# Mutations in a minibinder against a Hymenobacter STAS/SEC14 protein

The target was a STAS/SEC14 domain-containing protein from Hymenobacter, and the sequence used may represent a single domain.

Target sequence: MSDQPTFLALQELTFRPDLDVLLGRWRYQPALPAELRASYQQLADLALTHRCRFWLQDLRRRLSPDEETKRWLLQEYYPSVARRFGQRLFVAYLFSPDMHRQIVEAPDYAPPEAYQDKTYALNFFGNEGEAVQWLQAHQPTPPPKA

Starting binder sequence: MSILDNLTEKEKKNLRIFIRYEISENGGHIPYEELRDIVRQVKKLGPEVVITDEELQEILRELV

Folding the sequences together gives this model.
């Protein structure tokens, strides 16, 4: 995996082995489309390294992606990542409570049921614990201790 | 001309959301540099645009 520094890290990536969740904490708006694409490539590479298909995308300090980026994520990026895993990808989006309300009340909001036939599932949260709980509900049950 | 006169209703709504979130995370306060960063993000302002402390105070007083 590349560890070369970039000029600007748009999201801080942290794999949480205790949760089996990959956190992407967004801090900055992209200045160029290539920076955005590189950030998503880093996310996918790290996720494959850890074999983690349970992602928390923290957007509490960032505006939602524009429509072109949303389209690319849904039509190309998420399907491509899911193909590389060979298993379904789960992405929880975390917003502040107020932003979450704005998003779920928007006319273009797609609830989780809209993704039931996709190789990925998306859900939107205003609470970090609920986002993690939703991701963990899709994880395999660990074997019981003897 | 007031900084508020140049904000759309959507920009005002986003400013309230981000500012209130930061105040909540910082024990009821927001540093002016962080407030300035939020305004730059929402308005997509370049670094050459000066946002004065008086403008930040107006935003806090009138929007938040």
């Amino acid at each position: 995996m590349s560890d070369q520094p970039t000029f600007l890290a748009l999201q801080e990536l942290t794999f949480r082995p205790d949760l089996d969740v990959l956190l992407g904490r967004w801090r900055y708006q992209p200045a160029l489309p290539a920076e955005l694409r590189a950030s998503y490539q880093q996310l996918a590479d790290l996720a494959l390294t850890h074999r983690c298909r349970f992602w928390l995308q923290d957007l509490r300090r960032r505006l939602s992606p524009d429509e072109e980026t949303k389209r690319w994520l849904l039509q190309e990026y998420y399907p491509s990542v899911a193909r590389r895993f060979g298993q379904r990808l789960f992405v929880a989006y975390l917003f502040s409570p107020d932003m979450h309300r704005q998003i779920v009340e928007a006319p273009d909001y797609a609830p989780p049921e809209a993704y039931q036939d996709k190789t990925y599932a998306l859900n939107f949260f205003g609470n970090e614990g609920e986002a993690v709980q939703w991701l963990q509900a899709h994880q395999p049950t660990p074997p019981p201790k003897a | 001309m007031s900084i508020l006169d140049n904000l759309t209703e959507k920009e005002k709504k986003n400013l309230r959301i981000f500012i209130r979130y930061e105040i909540s995370e910082n024990g009821g306060h927001i540093p002016y540099e962080e407030l300035r960063d939020i305004v730059r993000q929402v308005k997509k302002l370049g670094p050459e645009v000066v946002i004065t402390d008086e403008e930040l105070q107006e935003i806090l007083r009138e929007l938040v």

The site lay mostly on target loops, comprising Tyr28 to Pro30, the basic stretch Arg60, Arg61 and Arg62, the adjacent Leu63, and Ser96. Met99 and Gln102 added a helical edge. The 64-residue binder approached mainly through its first helix (Lys13, Asn14, Ile17, Phe18, Tyr21 and Glu22), with Gln41 contributing from the second.

Each trial mutated the best design so far, called the parent, and was compared with it. All structures and outcomes came from a structure prediction model, and real binding may differ.

## Asn14Tyr

Asn14Tyr was predicted to destabilize the complex. The binder's asparagine had rested against target Leu63, where a bulky ring may have been hard to accommodate, although the variant could not be placed reliably.

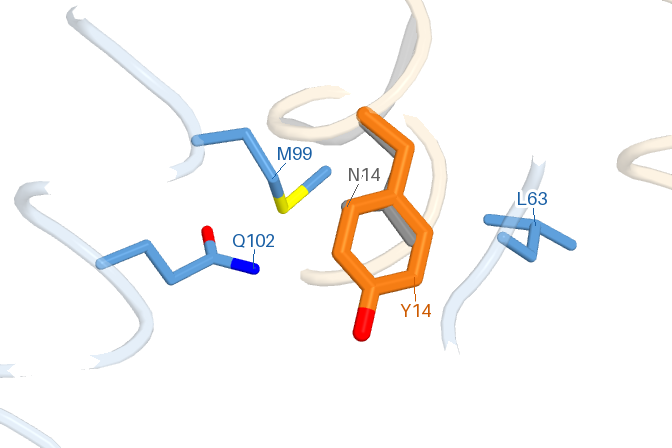
Asn14Tyr is shown near target Leu63, Met99 and Gln102, with the old side chain gray, the new one orange and target residues blue. These views use one predicted model apiece and draw its polar contacts as dashes; a bond that most other predictions lack is treated as absent in the text.

## Asn14Gln/Phe18Asp

Strong destabilization was predicted for Asn14Gln/Phe18Asp. Binder Phe18 had lain against target Arg61, Arg62, Leu63 and Met99, and a small, charged aspartate would probably cover that surface poorly. However, no dependable arrangement emerged, and the longer amide at position 14 may also have contributed.

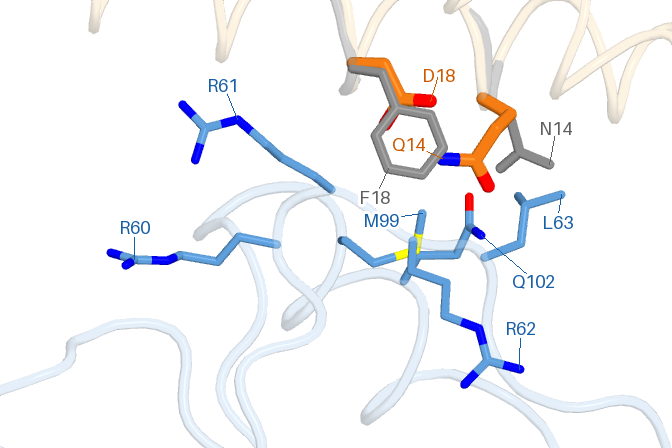
Asn14Gln/Phe18Asp is shown with target Arg60 to Leu63, Met99 and Gln102.

## Asn14Ser/Gln41Trp

Asn14Ser/Gln41Trp was predicted to destabilize the complex severely. In the parent, Asn14 touched target Leu63, while Gln41 met target Gln29 and hydrogen-bonded to the Arg61 backbone. The new contacts were uncertain, and the effects of shrinking one residue and enlarging the other could not be separated.

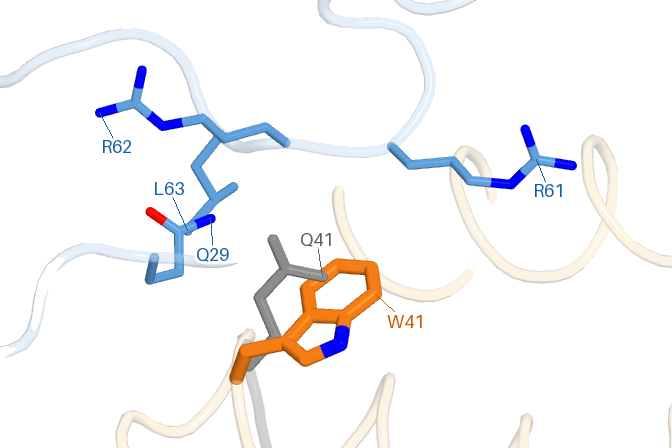
Gln41Trp is shown beside target Gln29 and Arg61 to Leu63.

## Tyr21Phe

The conservative mutation Tyr21Phe destabilized the predicted complex. Binder Tyr21 had hydrogen-bonded to target Arg60 while contacting Arg60, Arg61 and Ser96. Phenylalanine lacks only the hydroxyl, which suggested that the bond mattered, though the variant's placement was uncertain.

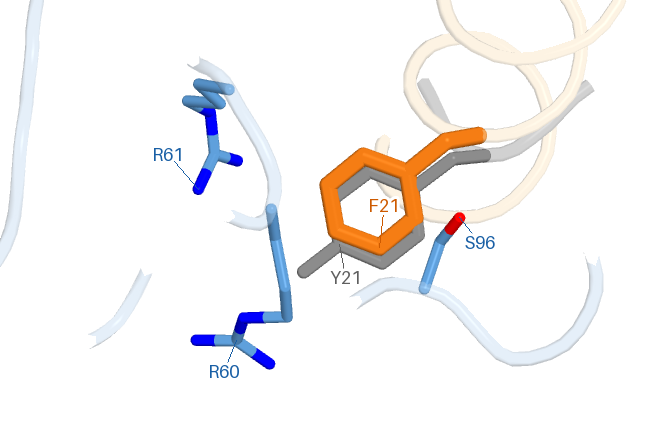
Tyr21Phe is shown with target Arg60, Arg61 and Ser96.

## Glu22Trp

With Glu22Trp, the complex was predicted to be far less stable. Binder Glu22 had formed a salt bridge with target Arg61, which a neutral indole cannot reproduce. Lost charge pairing or added bulk could explain why no convincing binding mode remained.

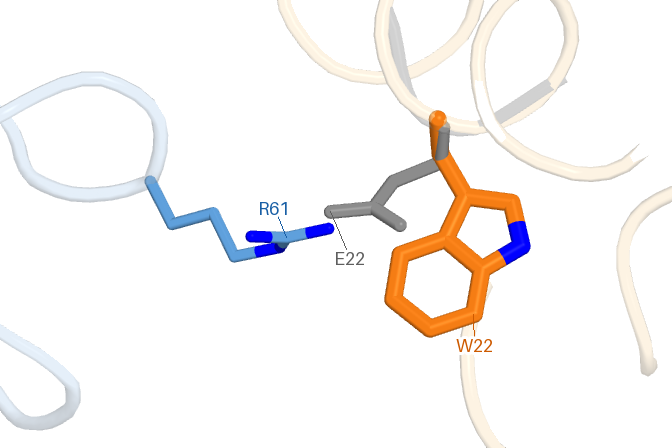
Glu22Trp is shown next to target Arg61.

## Gln41Arg

Gln41Arg was predicted to destabilize the complex greatly. It replaced the neutral amide bonded to the target's Arg61 backbone with a positive charge. Repulsion from the target's arginines was a plausible cause, but the new side chain could not be located with confidence.

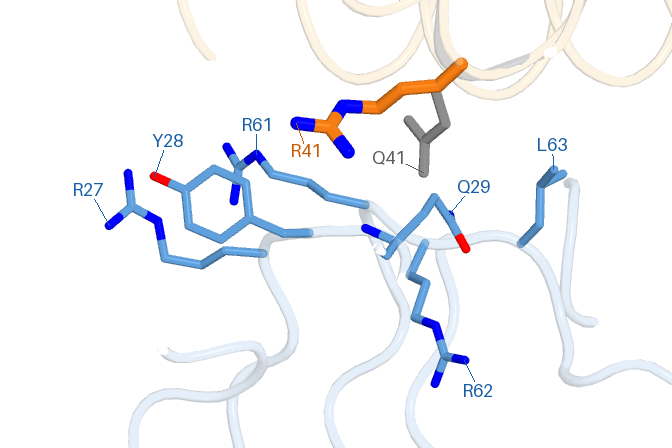
Gln41Arg is shown among target Arg27 to Gln29 and Arg61 to Leu63.

## Asn6Ser

Asn6Ser left the predicted stability essentially unchanged. Neither residue at this binder loop position made persistent contact with the target, and the starting design remained the parent.

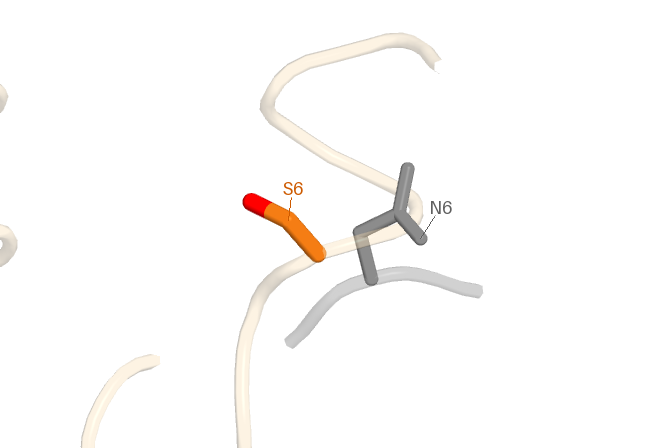
Asn6Ser is shown with no target residue close enough to draw.

## Ile17Trp/Tyr21Trp

The prediction for Ile17Trp/Tyr21Trp was a large destabilization. Binder Ile17 had contacted target Asp98 and Met99, and Tyr21 had supplied the hydrogen bond to target Arg60. Indoles on successive helical turns may have crowded this face, although there was no trustworthy arrangement to confirm it.

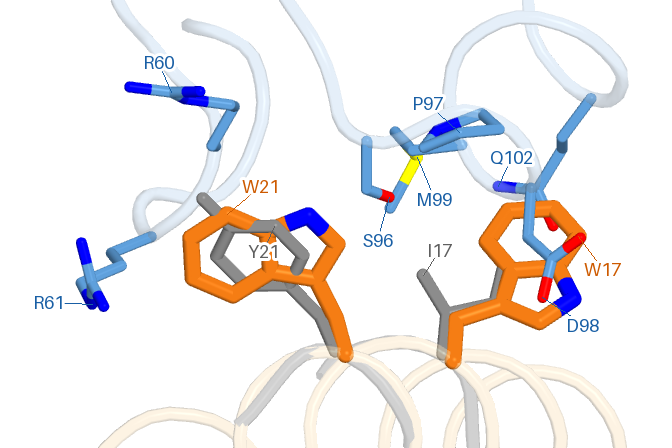
Ile17Trp/Tyr21Trp is shown near target Arg60, Arg61, Ser96 to Met99 and Gln102.

## Gln41Phe

Gln41Phe was predicted to stabilize the complex greatly. The binder gave up its hydrogen bond to the target's Arg61 backbone, but the ring kept contact with Gln29 and reached Tyr28, Pro30, Arg62 and Leu63. A broad, flat side chain spanning both loops apparently outweighed the lost bond.

Elsewhere, binder Phe18 and Glu22 gained contact with target Tyr28, including a hydrogen bond from Glu22, while Tyr21 lost contact with target Arg61. This variant became the parent.

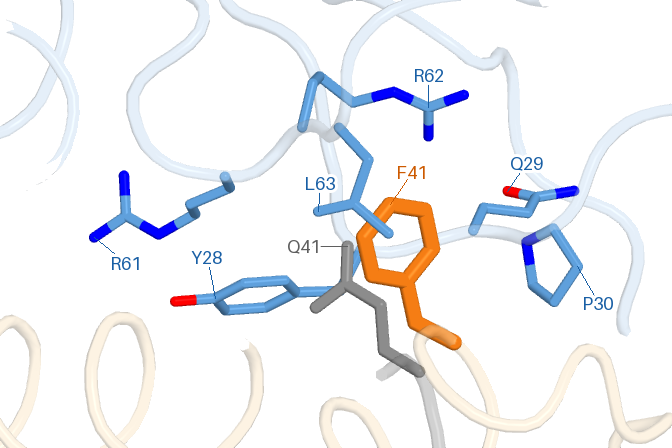
Gln41Phe is shown with target Tyr28 to Pro30 and Arg61 to Leu63.

## Glu22Tyr/Phe41Leu

Glu22Tyr/Phe41Leu sharply destabilized the modelled complex. It removed both the carboxylate that engaged target Tyr28 and Arg61 and the ring that spanned the loops. Either loss could have been responsible, and the binder's position was left unresolved.

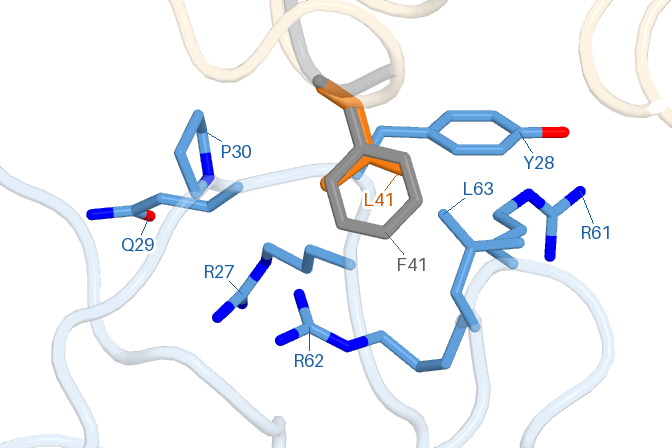
Phe41Leu is shown beside target Arg27 to Pro30 and Arg61 to Leu63.

## Lys13Tyr/Tyr21Asn

A much less stable complex was predicted for Lys13Tyr/Tyr21Asn. Binder Lys13 had only grazed target Gln102, whereas Tyr21 had engaged Arg60 and Ser96. Asparagine may have been too short to do the same, but the new geometry was unreliable and a cost from Tyr13 could not be excluded.

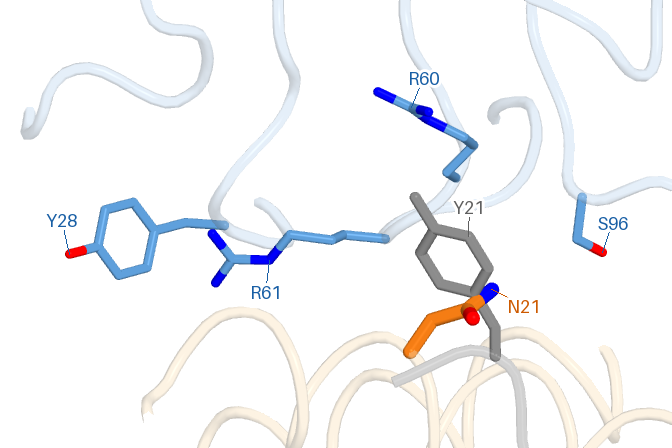
Tyr21Asn is shown with target Tyr28, Arg60, Arg61 and Ser96.

## Lys13Asn/Phe41Ile

Lys13Asn/Phe41Ile was predicted to be strongly destabilizing. Binder Asn13 gained a hydrogen bond to target Gln102, but Ile41 retained only Gln29 among the ring's former partners. The branched side chain seemed unable to span the loops, suggesting that hydrophobicity alone was insufficient, although neither mutation was tested separately.

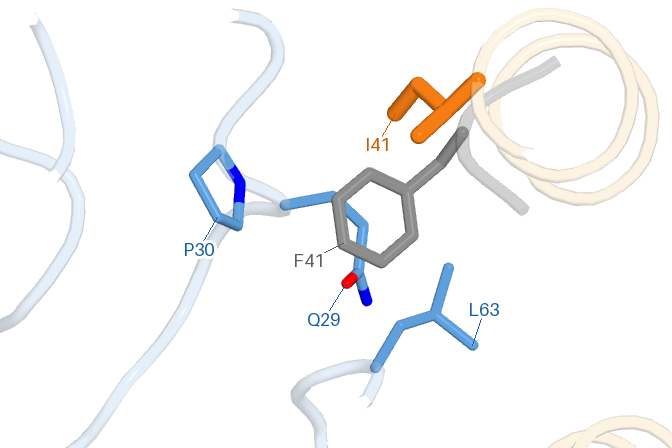
Phe41Ile is shown near target Gln29, Pro30 and Leu63.

## Tyr32Leu/Phe41Tyr

Strong stabilization was predicted for Tyr32Leu/Phe41Tyr. Binder Tyr41 preserved the ring's contacts with both loops and added hydrogen bonds to target Arg62 and the Leu63 backbone. Position 32, also in the second helix, made no lasting target contact before or after. The added hydroxyl therefore offered the more direct explanation, but its effect was not isolated. Both mutations were carried into the new parent.

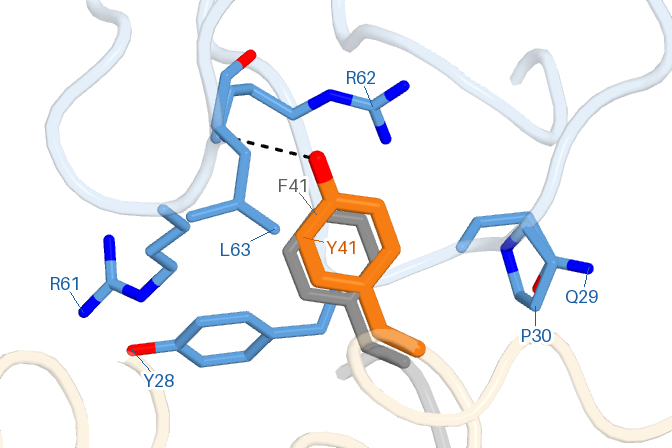
Phe41Tyr is shown with target Tyr28 to Pro30 and Arg61 to Leu63.

## Tyr41Asp

Tyr41Asp was predicted to destabilize the complex severely. Aspartate still touched target Arg62 and Leu63 and bonded to the Leu63 backbone, but no longer reached Tyr28, Gln29 or Pro30. Binder Phe18 also lost its contact with target Tyr28, and Glu22 its hydrogen bond to that residue.

Binder Lys13 and Asn14 gained hydrogen bonds to target Gln102 as Asn14 left Leu63. Apparently, neither these bonds nor a negative charge near the arginines compensated for the ring.

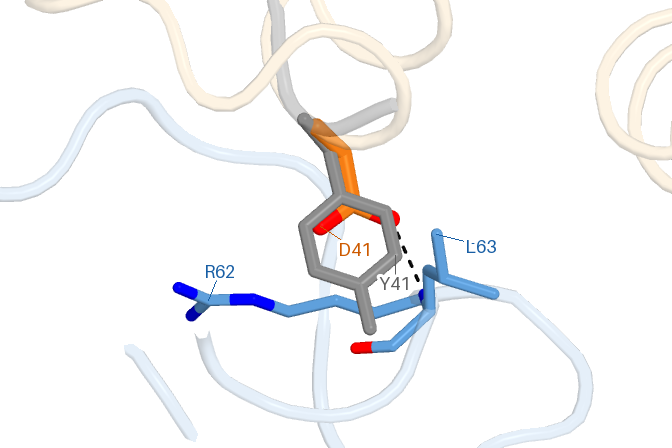
Tyr41Asp is shown beside target Arg62 and Leu63.

## Phe18Met

Phe18Met caused a large loss of predicted stability. In the parent, the ring lay against target Tyr28, Arg61, Arg62 and Leu63. Methionine is also hydrophobic, so the result pointed to a need for a rigid, flat shape, though its own contacts could not be established.

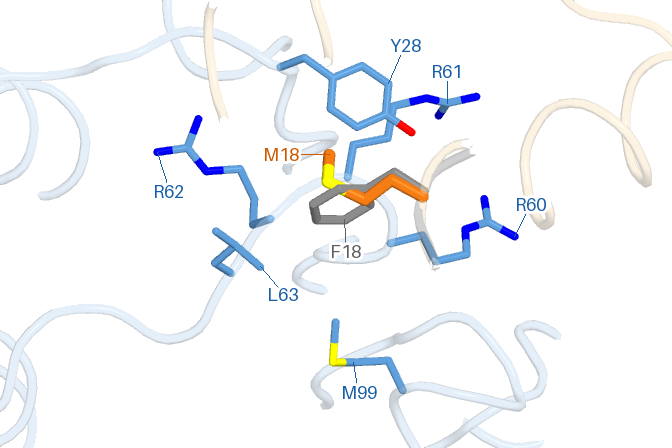
Phe18Met is shown with target Tyr28, Arg60 to Leu63 and Met99.

## Phe18Trp/Glu22Ile

Phe18Trp/Glu22Ile was predicted to destabilize the complex greatly. The binder shifted, with Trp18 contacting target Arg62 and Leu63 and bonding to the Arg61 backbone. Ile22 touched Arg61 without a salt bridge, and neither new residue reached target Tyr28.

Binder Tyr21 lost its bond to target Arg60, Ile38 moved from target Tyr28 to Gln29, and Asn14 left Leu63 to join Lys13 at target Gln102. Together, the mutations seemed to pull the interface out of register.

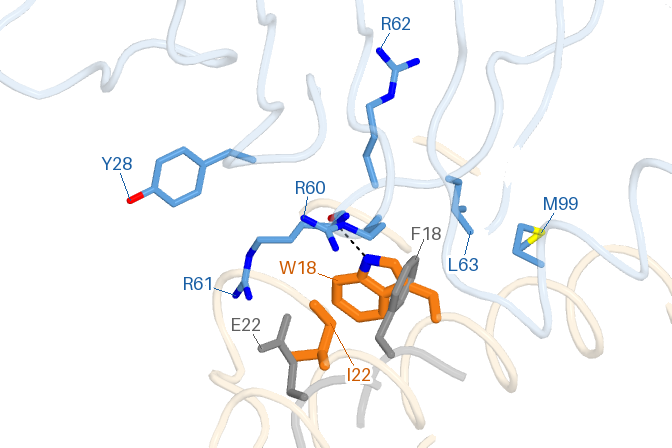
Phe18Trp/Glu22Ile is shown among target Tyr28, Arg60 to Leu63 and Met99.

## Lys13Thr/Tyr41Leu

For Lys13Thr/Tyr41Leu, the modelled complex was far less stable. Binder Lys13 had merely brushed target Gln102, whereas Tyr41 had provided a ring and hydrogen bonds that leucine cannot supply. The latter loss seemed the likelier cause, but the mutations were made together and gave no reliable structure.

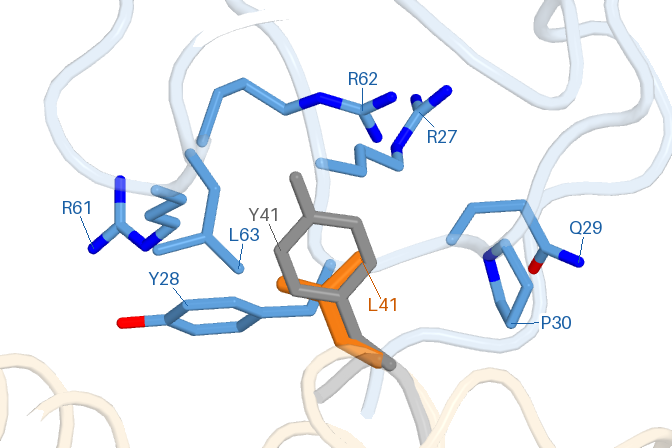
Tyr41Leu is shown near target Arg27 to Pro30 and Arg61 to Leu63.

## Tyr21Phe/Tyr41Asn

Tyr21Phe/Tyr41Asn was predicted to destabilize the complex strongly. The binder lost the hydroxyl directed at target Arg60 and the ring between the loops, and its placement became uncertain. Tyr21Phe alone had been unfavorable in the starting design, and the short Asn41 probably added to the cost.

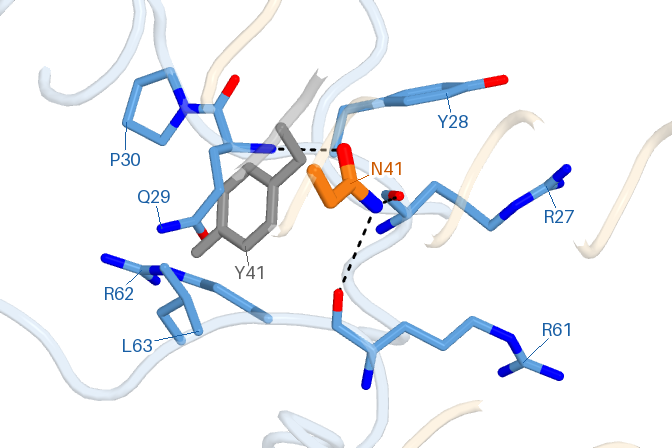
Tyr41Asn is shown with target Arg27 to Pro30 and Arg61 to Leu63.

## The Tyr32Leu/Gln41Tyr design

The best design differed from the start by Tyr32Leu/Gln41Tyr. It was predicted to form a far more stable complex, with a confidently modelled interface.

Final binder sequence: MSILDNLTEKEKKNLRIFIRYEISENGGHIPLEELRDIVRYVKKLGPEVVITDEELQEILRELV

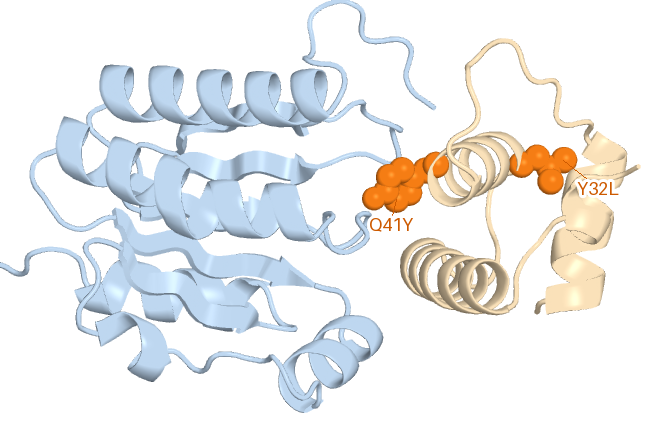
The final complex is shown with the target pale blue, the binder pale orange and the Tyr32Leu/Gln41Tyr side chains as orange spheres.

The predictions favored a binder that engaged both the target's Tyr28 loop and its arginine-rich loop. Binder position 41 did this with phenylalanine or, in the best design, a tyrosine that also formed hydrogen bonds. On the first helix, the preferred residues were phenylalanine at 18 for packing, tyrosine at 21 for bonding to target Arg60, and glutamate at 22 for pairing with target Arg61 and Tyr28. Around this core, binder Asn14, Ile17 and Ile38 contacted target Leu63, Met99 and Tyr28, respectively, and binder Glu34 formed another salt bridge with Arg61.

The predictions disfavored arginine or aspartate at 41, methionine at 18, loss of the hydroxyl at 21, and bulky aromatics at 14 or 22. Leucine, isoleucine, asparagine and tryptophan at 41 also fared poorly, though only tested alongside other mutations. New hydrogen bonds to target Gln102 did not rescue any design that had lost contacts with the loops.